Reworking a small helical binder against the NadR/Ttd14 AAA domain-containing protein

The surface covered here lies on the NadR/Ttd14 AAA domain-containing protein from Bacillota, and it has two characters. A loop running through P36, S40, V41, V42 and R43 offers greasy side chains and exposed backbone, while the neighboring helices add H39, L45, H48 and L49 on one side and the arginines R79, R85 and R86 on the other. Every structure and every binding result described below was computed by a model; none was measured in a laboratory.

Target sequence: MRLREPVVAIVGVCAAGKTTLAAGLNAAGIRAYSVPQEHSVVRRLWKHLHPDANILVMLDARWETARRRRPEIRYGPERLEEQRRRLAYARAECDLYLPTDDLSIEDVRQRVLAFIETWKEKERT

The starting binder is a 64-residue minibinder made of helices.

Starting binder sequence: SSPLVKEILENMRPEGYTKESFEDAEPFLIWVLIAVLGVSEKEAKRIVKEMKKEYVAYLERKNN

The predicted pose of the binder on its target:
Amino acid sequence: MRLREPVVAIVGVCAAGKTTLAAGLNAAGIRAYSVPQEHSVVRRLWKHLHPDANILVMLDARWETARRRRPEIRYGPERLEEQRRRLAYARAECDLYLPTDDLSIEDVRQRVLAFIETWKEKERT
Amino acid sequence: SSPLVKEILENMRPEGYTKESFEDAEPFLIWVLIAVLGVSEKEAKRIVKEMKKEYVAYLERKNN
């Protein structure tokens, strides 16, 4: 009997922390991919890019947080609404939804790692 | 052509893409085709050129 390894696809609005989370999971030996779903008219881009992904994590952040994290942003909150439309399928289908506004990088990583451990426990039963 | 190409064109219609915004999206579309379909950059560019012709034809029909 062979258990599936976790393979994580990460989606979310700009400045929510996708790239940083992917790097942290990879450093911990977990296959993880940041996917630019927020820019895509392909509704389930993560499935096309990573058909082996078995965990979908969606990160989120409010406009005020995105602006603070990336002060060079020149567009307003209406762009964030466009991103959320492109993320609607991920929001409905994700295994974990995590707003990052009040979380440190380490907090986000630890919450996702904890979720992966719960997922692994379910794979064992 | 492929189901991915059909999905892209169908989704661009309600999103309100224009000829200009299609052109702005071309680098992203080329990347998607390479990443998902495994085609060469040359082939992806050819596919996007054909998609553009089809989308512009749609825009012309819509405006008449």

In the starting model, the binder's helix 1 lay along the loop. Its L4, E7, I8, N11 and M12 met V41, V42, R43 and H48, and its E15 formed a salt bridge with target R86. Binder Y17, in the loop after helix 1, packed against V41. From helix 2, F28, W31, V32 and V36 covered P36, H39, S40, L45, H48 and L49. In each round, replacements were made on the best design so far, the incumbent.

Round 1 tested K to R at position 6, in helix 1. The lysine had no steady contact with the target. Predicted affinity was far lower, and the model could not place the binder with confidence, so the incumbent stayed. Both side chains are positively charged, and the contacts do not explain the drop.

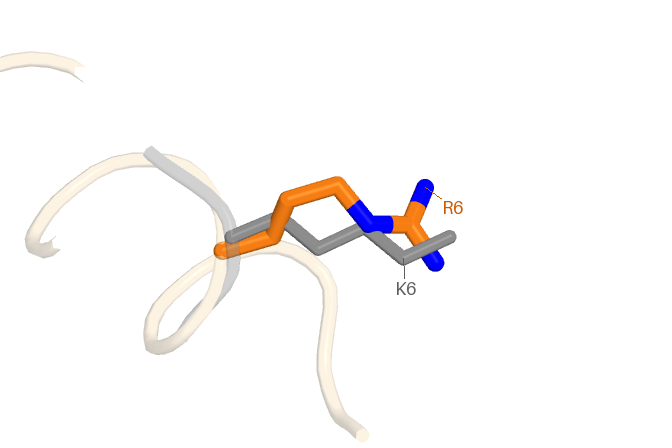
K6R in close-up, with the old side chain gray and the new one orange; no target residue (blue) is close enough to be drawn. Throughout, dashed lines are the polar contacts of just the one model drawn; the discussion ignores those that don't recur across predictions.

Round 2 made one replacement, L to Y at position 4, near the start of helix 1, where the leucine packed on target V42 and H48. The variant was predicted to bind far more weakly, again without a trustworthy placement, and the starting design remained the incumbent. Tyrosine is bulkier and more polar than leucine, which may not suit this greasy spot.

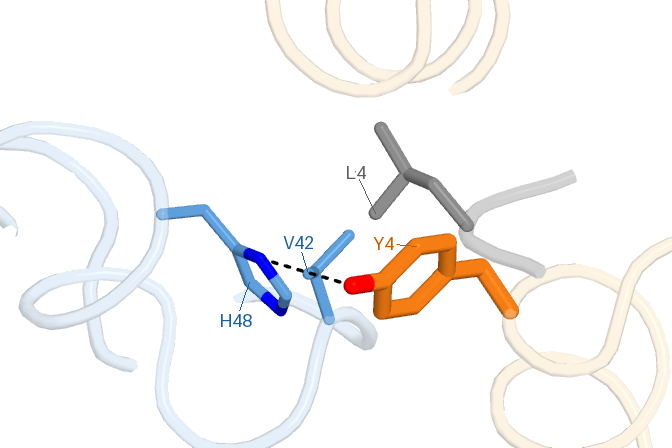
L4Y in close-up, with target residues V42 and H48.

Round 3 combined E to Y at position 7, N to D at position 11 and A to R at position 35. E7 packed on V42 and hydrogen-bonded to the backbone of R43; N11 touched V41 and R43; A35, in helix 2, only grazed L49. Together they were expected to reduce affinity greatly, and the incumbent was unchanged. With no reliable pose, the new contacts are unknown and the blame cannot be divided.

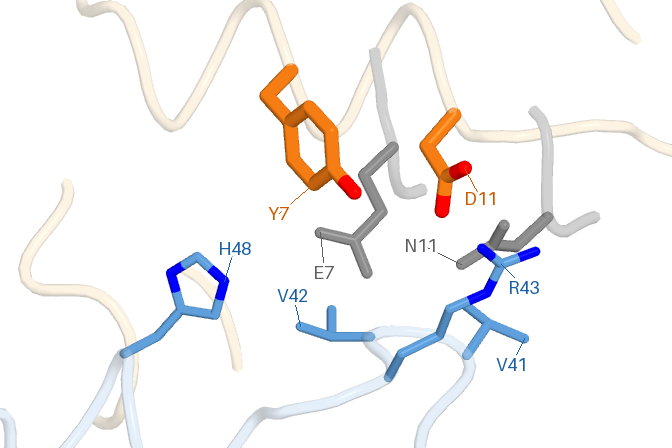
E7Y and N11D laid onto the earlier design's pose, with target residues V41, V42, R43 and H48.

Round 4 changed P to E at position 14, at the end of helix 1, where the proline had no steady target contact. Predicted affinity was higher, and this design became the incumbent, carrying E14 forward. The glutamate formed a salt bridge with target R43, a natural pairing of opposite charges that probably helped. Binder F28 also shifted, gaining L45 while losing P36 and H39.

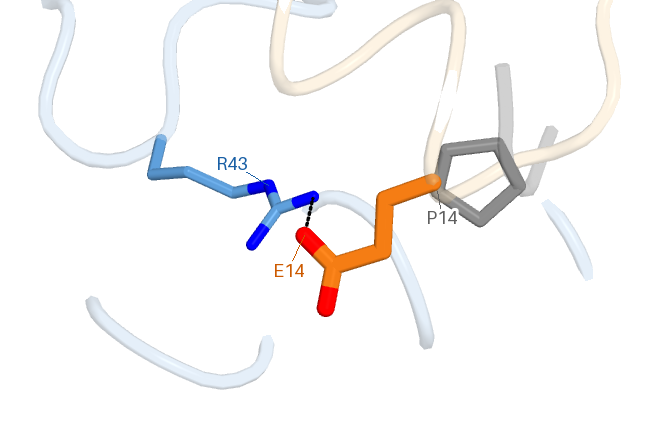
P14E in close-up, with target residue R43.

Round 5 brought E to I at position 7, F to H at position 28 and V to I at position 32. In the new incumbent, E7 hydrogen-bonded to H48, F28 packed on S40 and L45, and V32 lightly touched V42 and L45. The trio was predicted to bind much more weakly, so the E14 design stayed. I7 only brushed H48, H28 met H39 and S40 but not L45, and I32 packed on V42. Isoleucine's side chain cannot hydrogen-bond, which may be part of the loss, though the three changes cannot be separated.

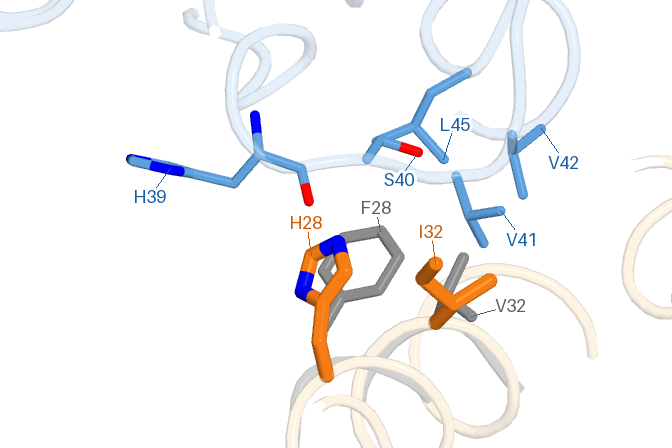
F28H and V32I in close-up, with target residues H39, S40, V41, V42 and L45.

Round 6 joined N to Q at position 11, E to Y at position 15 and A to R at position 35. N11 hydrogen-bonded to the backbone of V41 and packed on R43, E15 held salt bridges with R43 and R86, and A35 scarcely met L49. The combination was expected to reduce affinity sharply, and the incumbent held. Q11 touched V41, V42 and R43, and Y15 packed on V41, while R35 gained nothing firm. Since new contacts replaced old ones, the contact list does not account for so large a drop.

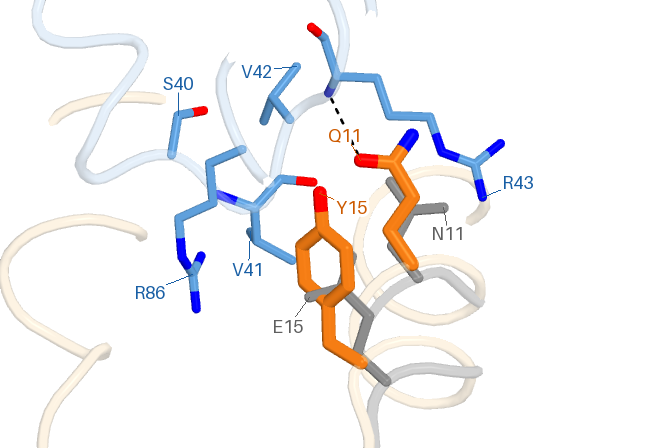
N11Q and E15Y in close-up, with target residues S40, V41, V42, R43 and R86.

Round 7 put K for E at position 15, E for L at position 29 and Y for W at position 31. E15 bridged R43 and R86, L29 only grazed V41, and W31 packed on P36 and L49. Predicted affinity fell a long way, leaving the incumbent in place. The binder shifted on the target: K15 moved to Y89, E29 hydrogen-bonded to S40 and to the backbone of V41, and Y31 lost steady contact. A positive charge at position 15 would be expected to sit poorly beside target arginines, but the other two changes may share the cost.

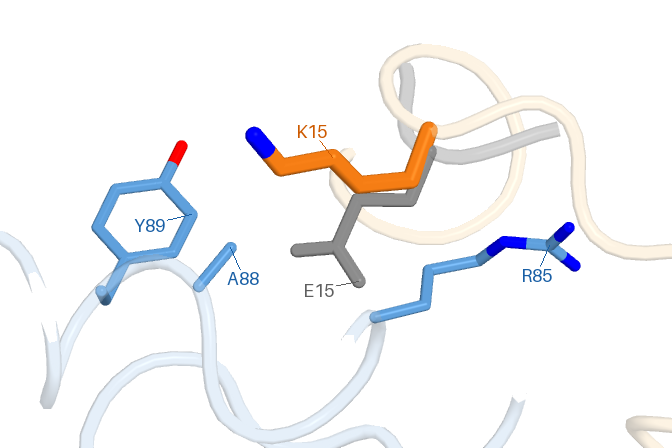
E15K in close-up, with the old binder laid onto the new pose and target residues R85, A88 and Y89.

Round 8 introduced L to D at position 4, E to R at position 15 and L to G at position 29. L4 packed on V42 and H48, E15 bridged R43 and R86, and L29 made only slight contact with V41. The model predicted much weaker binding and gave no dependable pose, so the incumbent survived. An arginine facing arginines, and a charge in place of a greasy leucine, are both plausible problems, but neither was isolated.

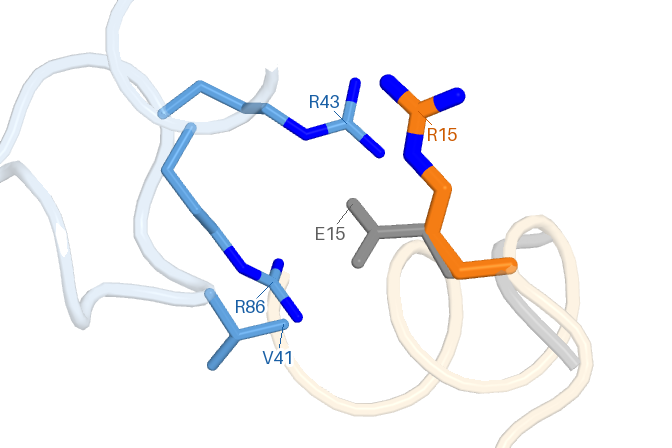
E15R laid onto the earlier design's pose, with target residues V41, R43 and R86.

Round 9 tried N to G at position 11, E to F at position 15 and K to E at position 42. N11 and E15 had the contacts already described, and K42, in helix 3, had none that was steady. Predicted affinity was about the same, and the incumbent was kept. G11 only grazed V41, but F15 packed on V41, R43 and R86, and binder E10 formed a salt bridge with R43. These gains may have offset the lost polar contacts.

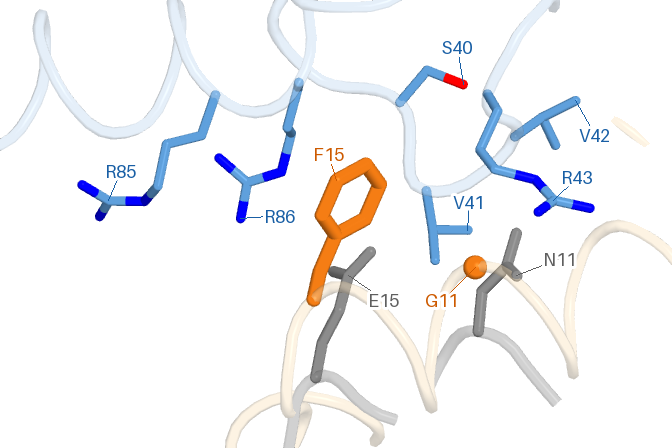
N11G and E15F in close-up, with target residues S40, V41, V42, R43, R85 and R86.

Round 10 swapped E for K at position 60, in helix 3, far from any steady target contact. Predicted affinity was essentially unchanged, and the incumbent remained. K60 touched nothing steadily either, so even a reversed charge probably had little to act on here.

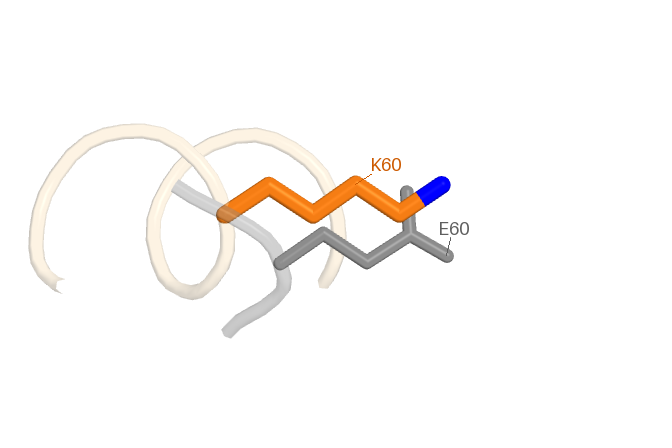
E60K in close-up; no target residue is close enough to be drawn.

Round 11 paired I to V at position 8 with W to S at position 31 and V to I at position 32. I8 packed on V41 and V42, W31 on P36 and L49, and V32 lightly touched V42 and L45. The variant was expected to lose a great deal of affinity and was not carried forward. V8 kept only V41, I32 packed on L45, and S31 had no steady contact. Serine is far smaller than tryptophan and may have left P36 and L49 uncovered.

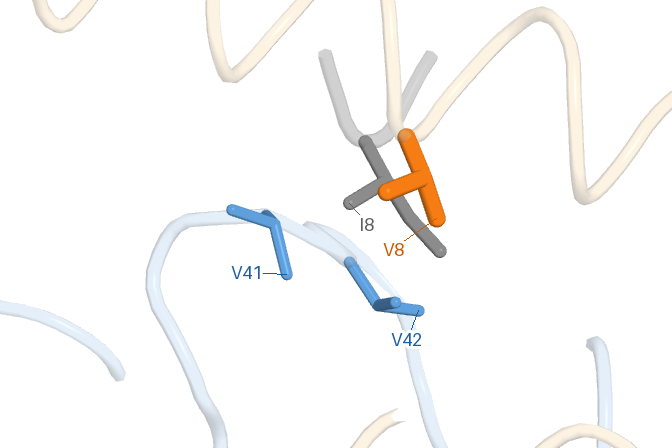
I8V in close-up, with target residues V41 and V42.

Round 12 replaced N with Y at position 11 alone, where the asparagine hydrogen-bonded to the backbone of V41 and packed on R43. It was predicted to bind far more weakly, and the incumbent stood. Y11 still packed on V41 and R43, but the hydrogen bond was gone, as was E15's salt bridge with R86. Tyrosine's much greater bulk may have disturbed its surroundings.

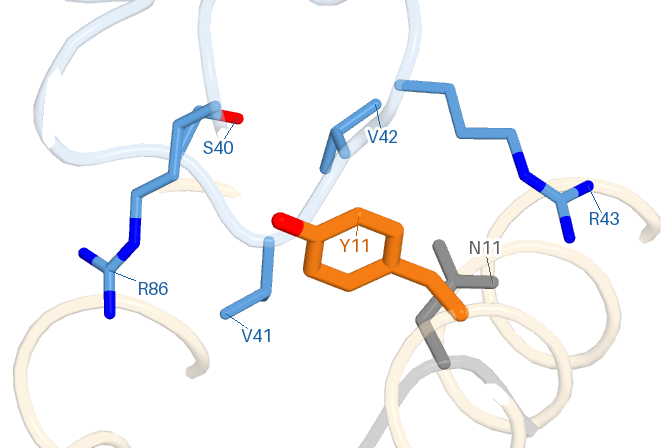
N11Y in close-up, with target residues S40, V41, V42, R43 and R86.

Round 13 set Y for E at position 15, E for D at position 24 and N for L at position 29. E15 bridged R43 and R86, D24, in helix 2, had no steady contact, and L29 barely reached V41. The set was predicted to bind more tightly and became the incumbent, with Y15, E24 and N29 joining E14. Y15 packed on V41, E24 formed a salt bridge with R79, and N29 touched nothing steadily. Glutamate is longer than aspartate, which may have let it reach R79, but the gain belongs to the set.

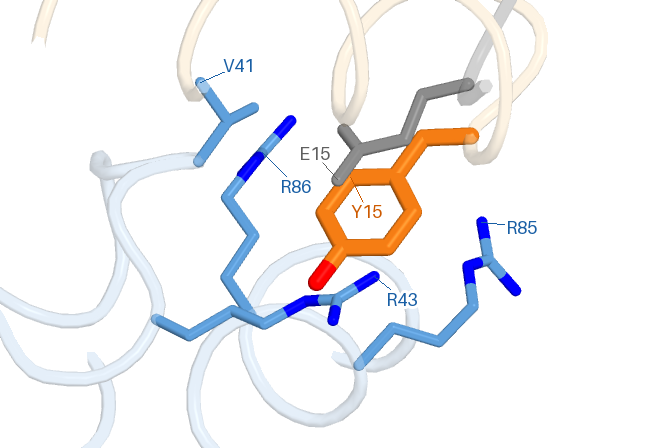
E15Y in close-up, with target residues V41, R43, R85 and R86.

Round 14 exchanged M for L at position 12, where the methionine packed on V41. Predicted affinity was much lower, and the incumbent was retained. L12 hardly met V41, and E7 and I8 lost their packing on V42, although E7 gained a salt bridge with R43. Leucine is shorter than methionine and may not reach as well.

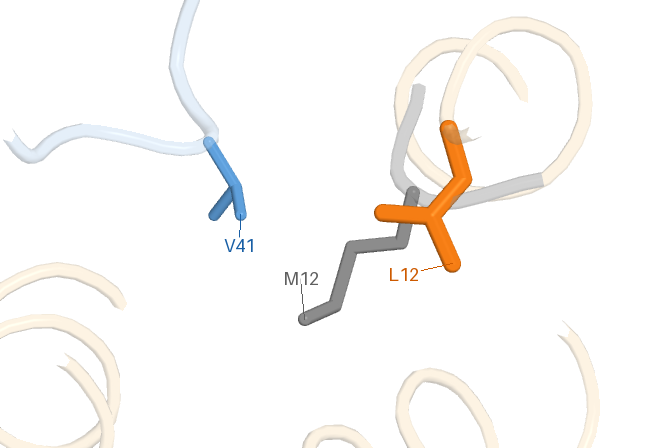
M12L in close-up, with target residue V41.

Round 15 combined E to D at position 7, Y to K at position 15 and Y to F at position 17. E7 packed on V42 and hydrogen-bonded to the backbone of R43, Y15 packed on V41, and Y17 packed on V41 and hydrogen-bonded to R86. The trio was expected to weaken binding severely, so nothing was carried forward. D7 bridged R43 but lost V42, K15 only grazed R85, and F17 kept V41 without the hydrogen bond. Lysine's positive charge beside arginines is one likely contributor among three changes.

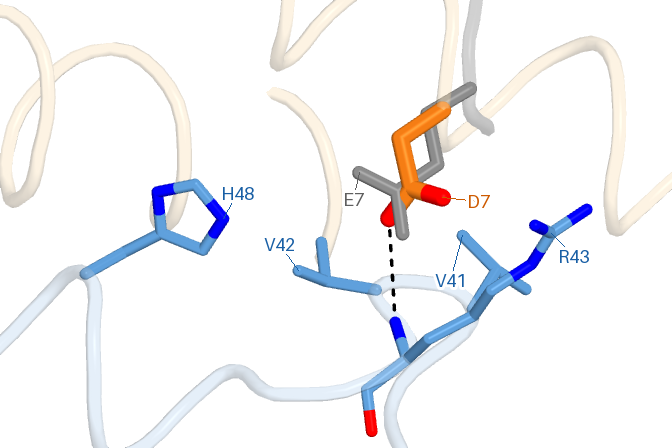
E7D in close-up, with target residues V41, V42, R43 and H48.

Round 16 changed only Y to A at position 17, removing a side chain that packed on V41 and hydrogen-bonded to R86. Predicted affinity was plainly lower, and the incumbent stayed. A17 had no steady target contact; alanine is probably too small to replace either interaction.

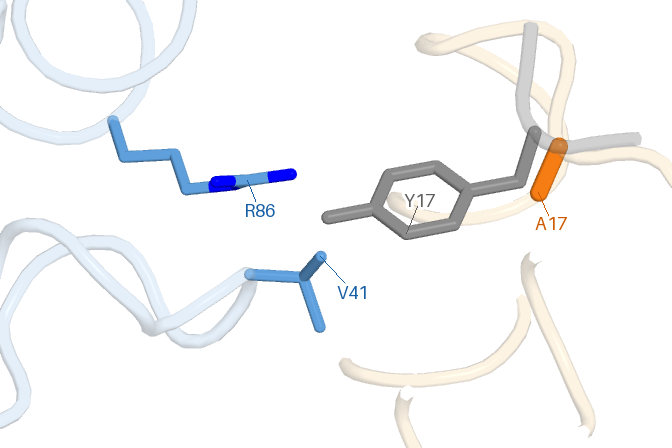
Y17A in close-up, with target residues V41 and R86.

Round 17 made N to D at position 11, M to I at position 12 and E to R at position 14. N11 bonded to V41 and R43, M12 packed on V41, and E14 bridged R43. The model predicted a severe loss of affinity, and the incumbent was unchanged. The pose shifted; D11 bridged R43, but I12 and R14 had no steady contact. Arginine at 14 would be expected to repel R43, though its share of the loss is unknown.

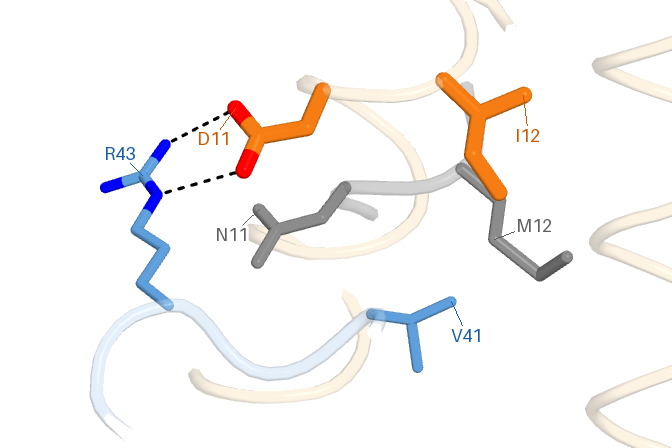
N11D and M12I in close-up, with target residues V41 and R43.

Round 18 replaced Y with L at position 15, E with D at position 24 and N with L at position 29. Y15 packed on V41, E24 bridged R79, and N29 had no steady contact. The variant was predicted to bind far more weakly and was set aside. L15 and L29 barely touched V41, and D24 lost R79. The shorter aspartate and the missing aromatic ring may both matter, but they were not tested apart.

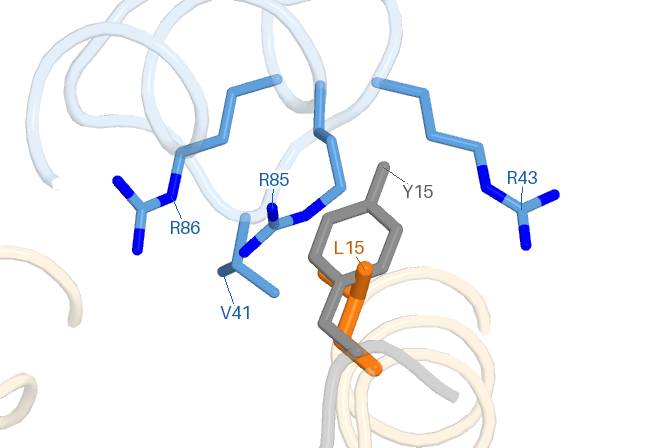
Y15L in close-up, with target residues V41, R43, R85 and R86.

The best design overall was therefore the incumbent from round 13, with E14, Y15, E24 and N29. It was predicted to bind far more tightly than the starting binder, in a confidently modelled pose.

Best binder sequence: SSPLVKEILENMREYGYTKESFEEAEPFNIWVLIAVLGVSEKEAKRIVKEMKKEYVAYLERKNN

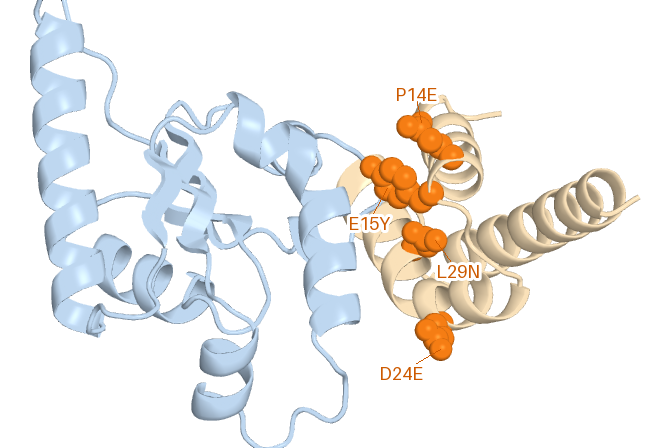
The whole final complex, with the target pale blue, the binder pale orange and the side chains that differ from the start shown as orange spheres.

For this target, the predictions favor a binder whose first helix lays a greasy face on V41 and V42 and sets acidic groups near the arginines. Positions 4, 8 and 12 carry the greasy part; leucine, isoleucine and methionine were kept there, and even M to L alone at 12 was costly. Position 11 favors asparagine, which reaches the V41 backbone and R43; tyrosine alone did badly, while glycine held level in company with other changes. Position 7 favors glutamate, though its alternatives were tested only in groups.

Near the arginines, glutamate at 14 has the clearest support, because it was tested alone. Glutamate at 24 can pair with R79, but its benefit came within a set. Position 15 accepts an aromatic ring in the right company, while every variant with lysine or arginine there fared far worse, always alongside other changes. Tyrosine at 17 is worth keeping for both its ring and its hydrogen bond. On helix 2, F28 and W31 are best left as large aromatics covering P36 and its neighbors, although their replacements were never tested alone.

The predictions advise against basic side chains facing R43 and R86, and against small or polar substitutes where a greasy side chain covers the loop. Position 60 appears free to vary, but distance from the target is no guarantee of freedom: K to R at position 6 was costly for reasons the contacts do not reveal.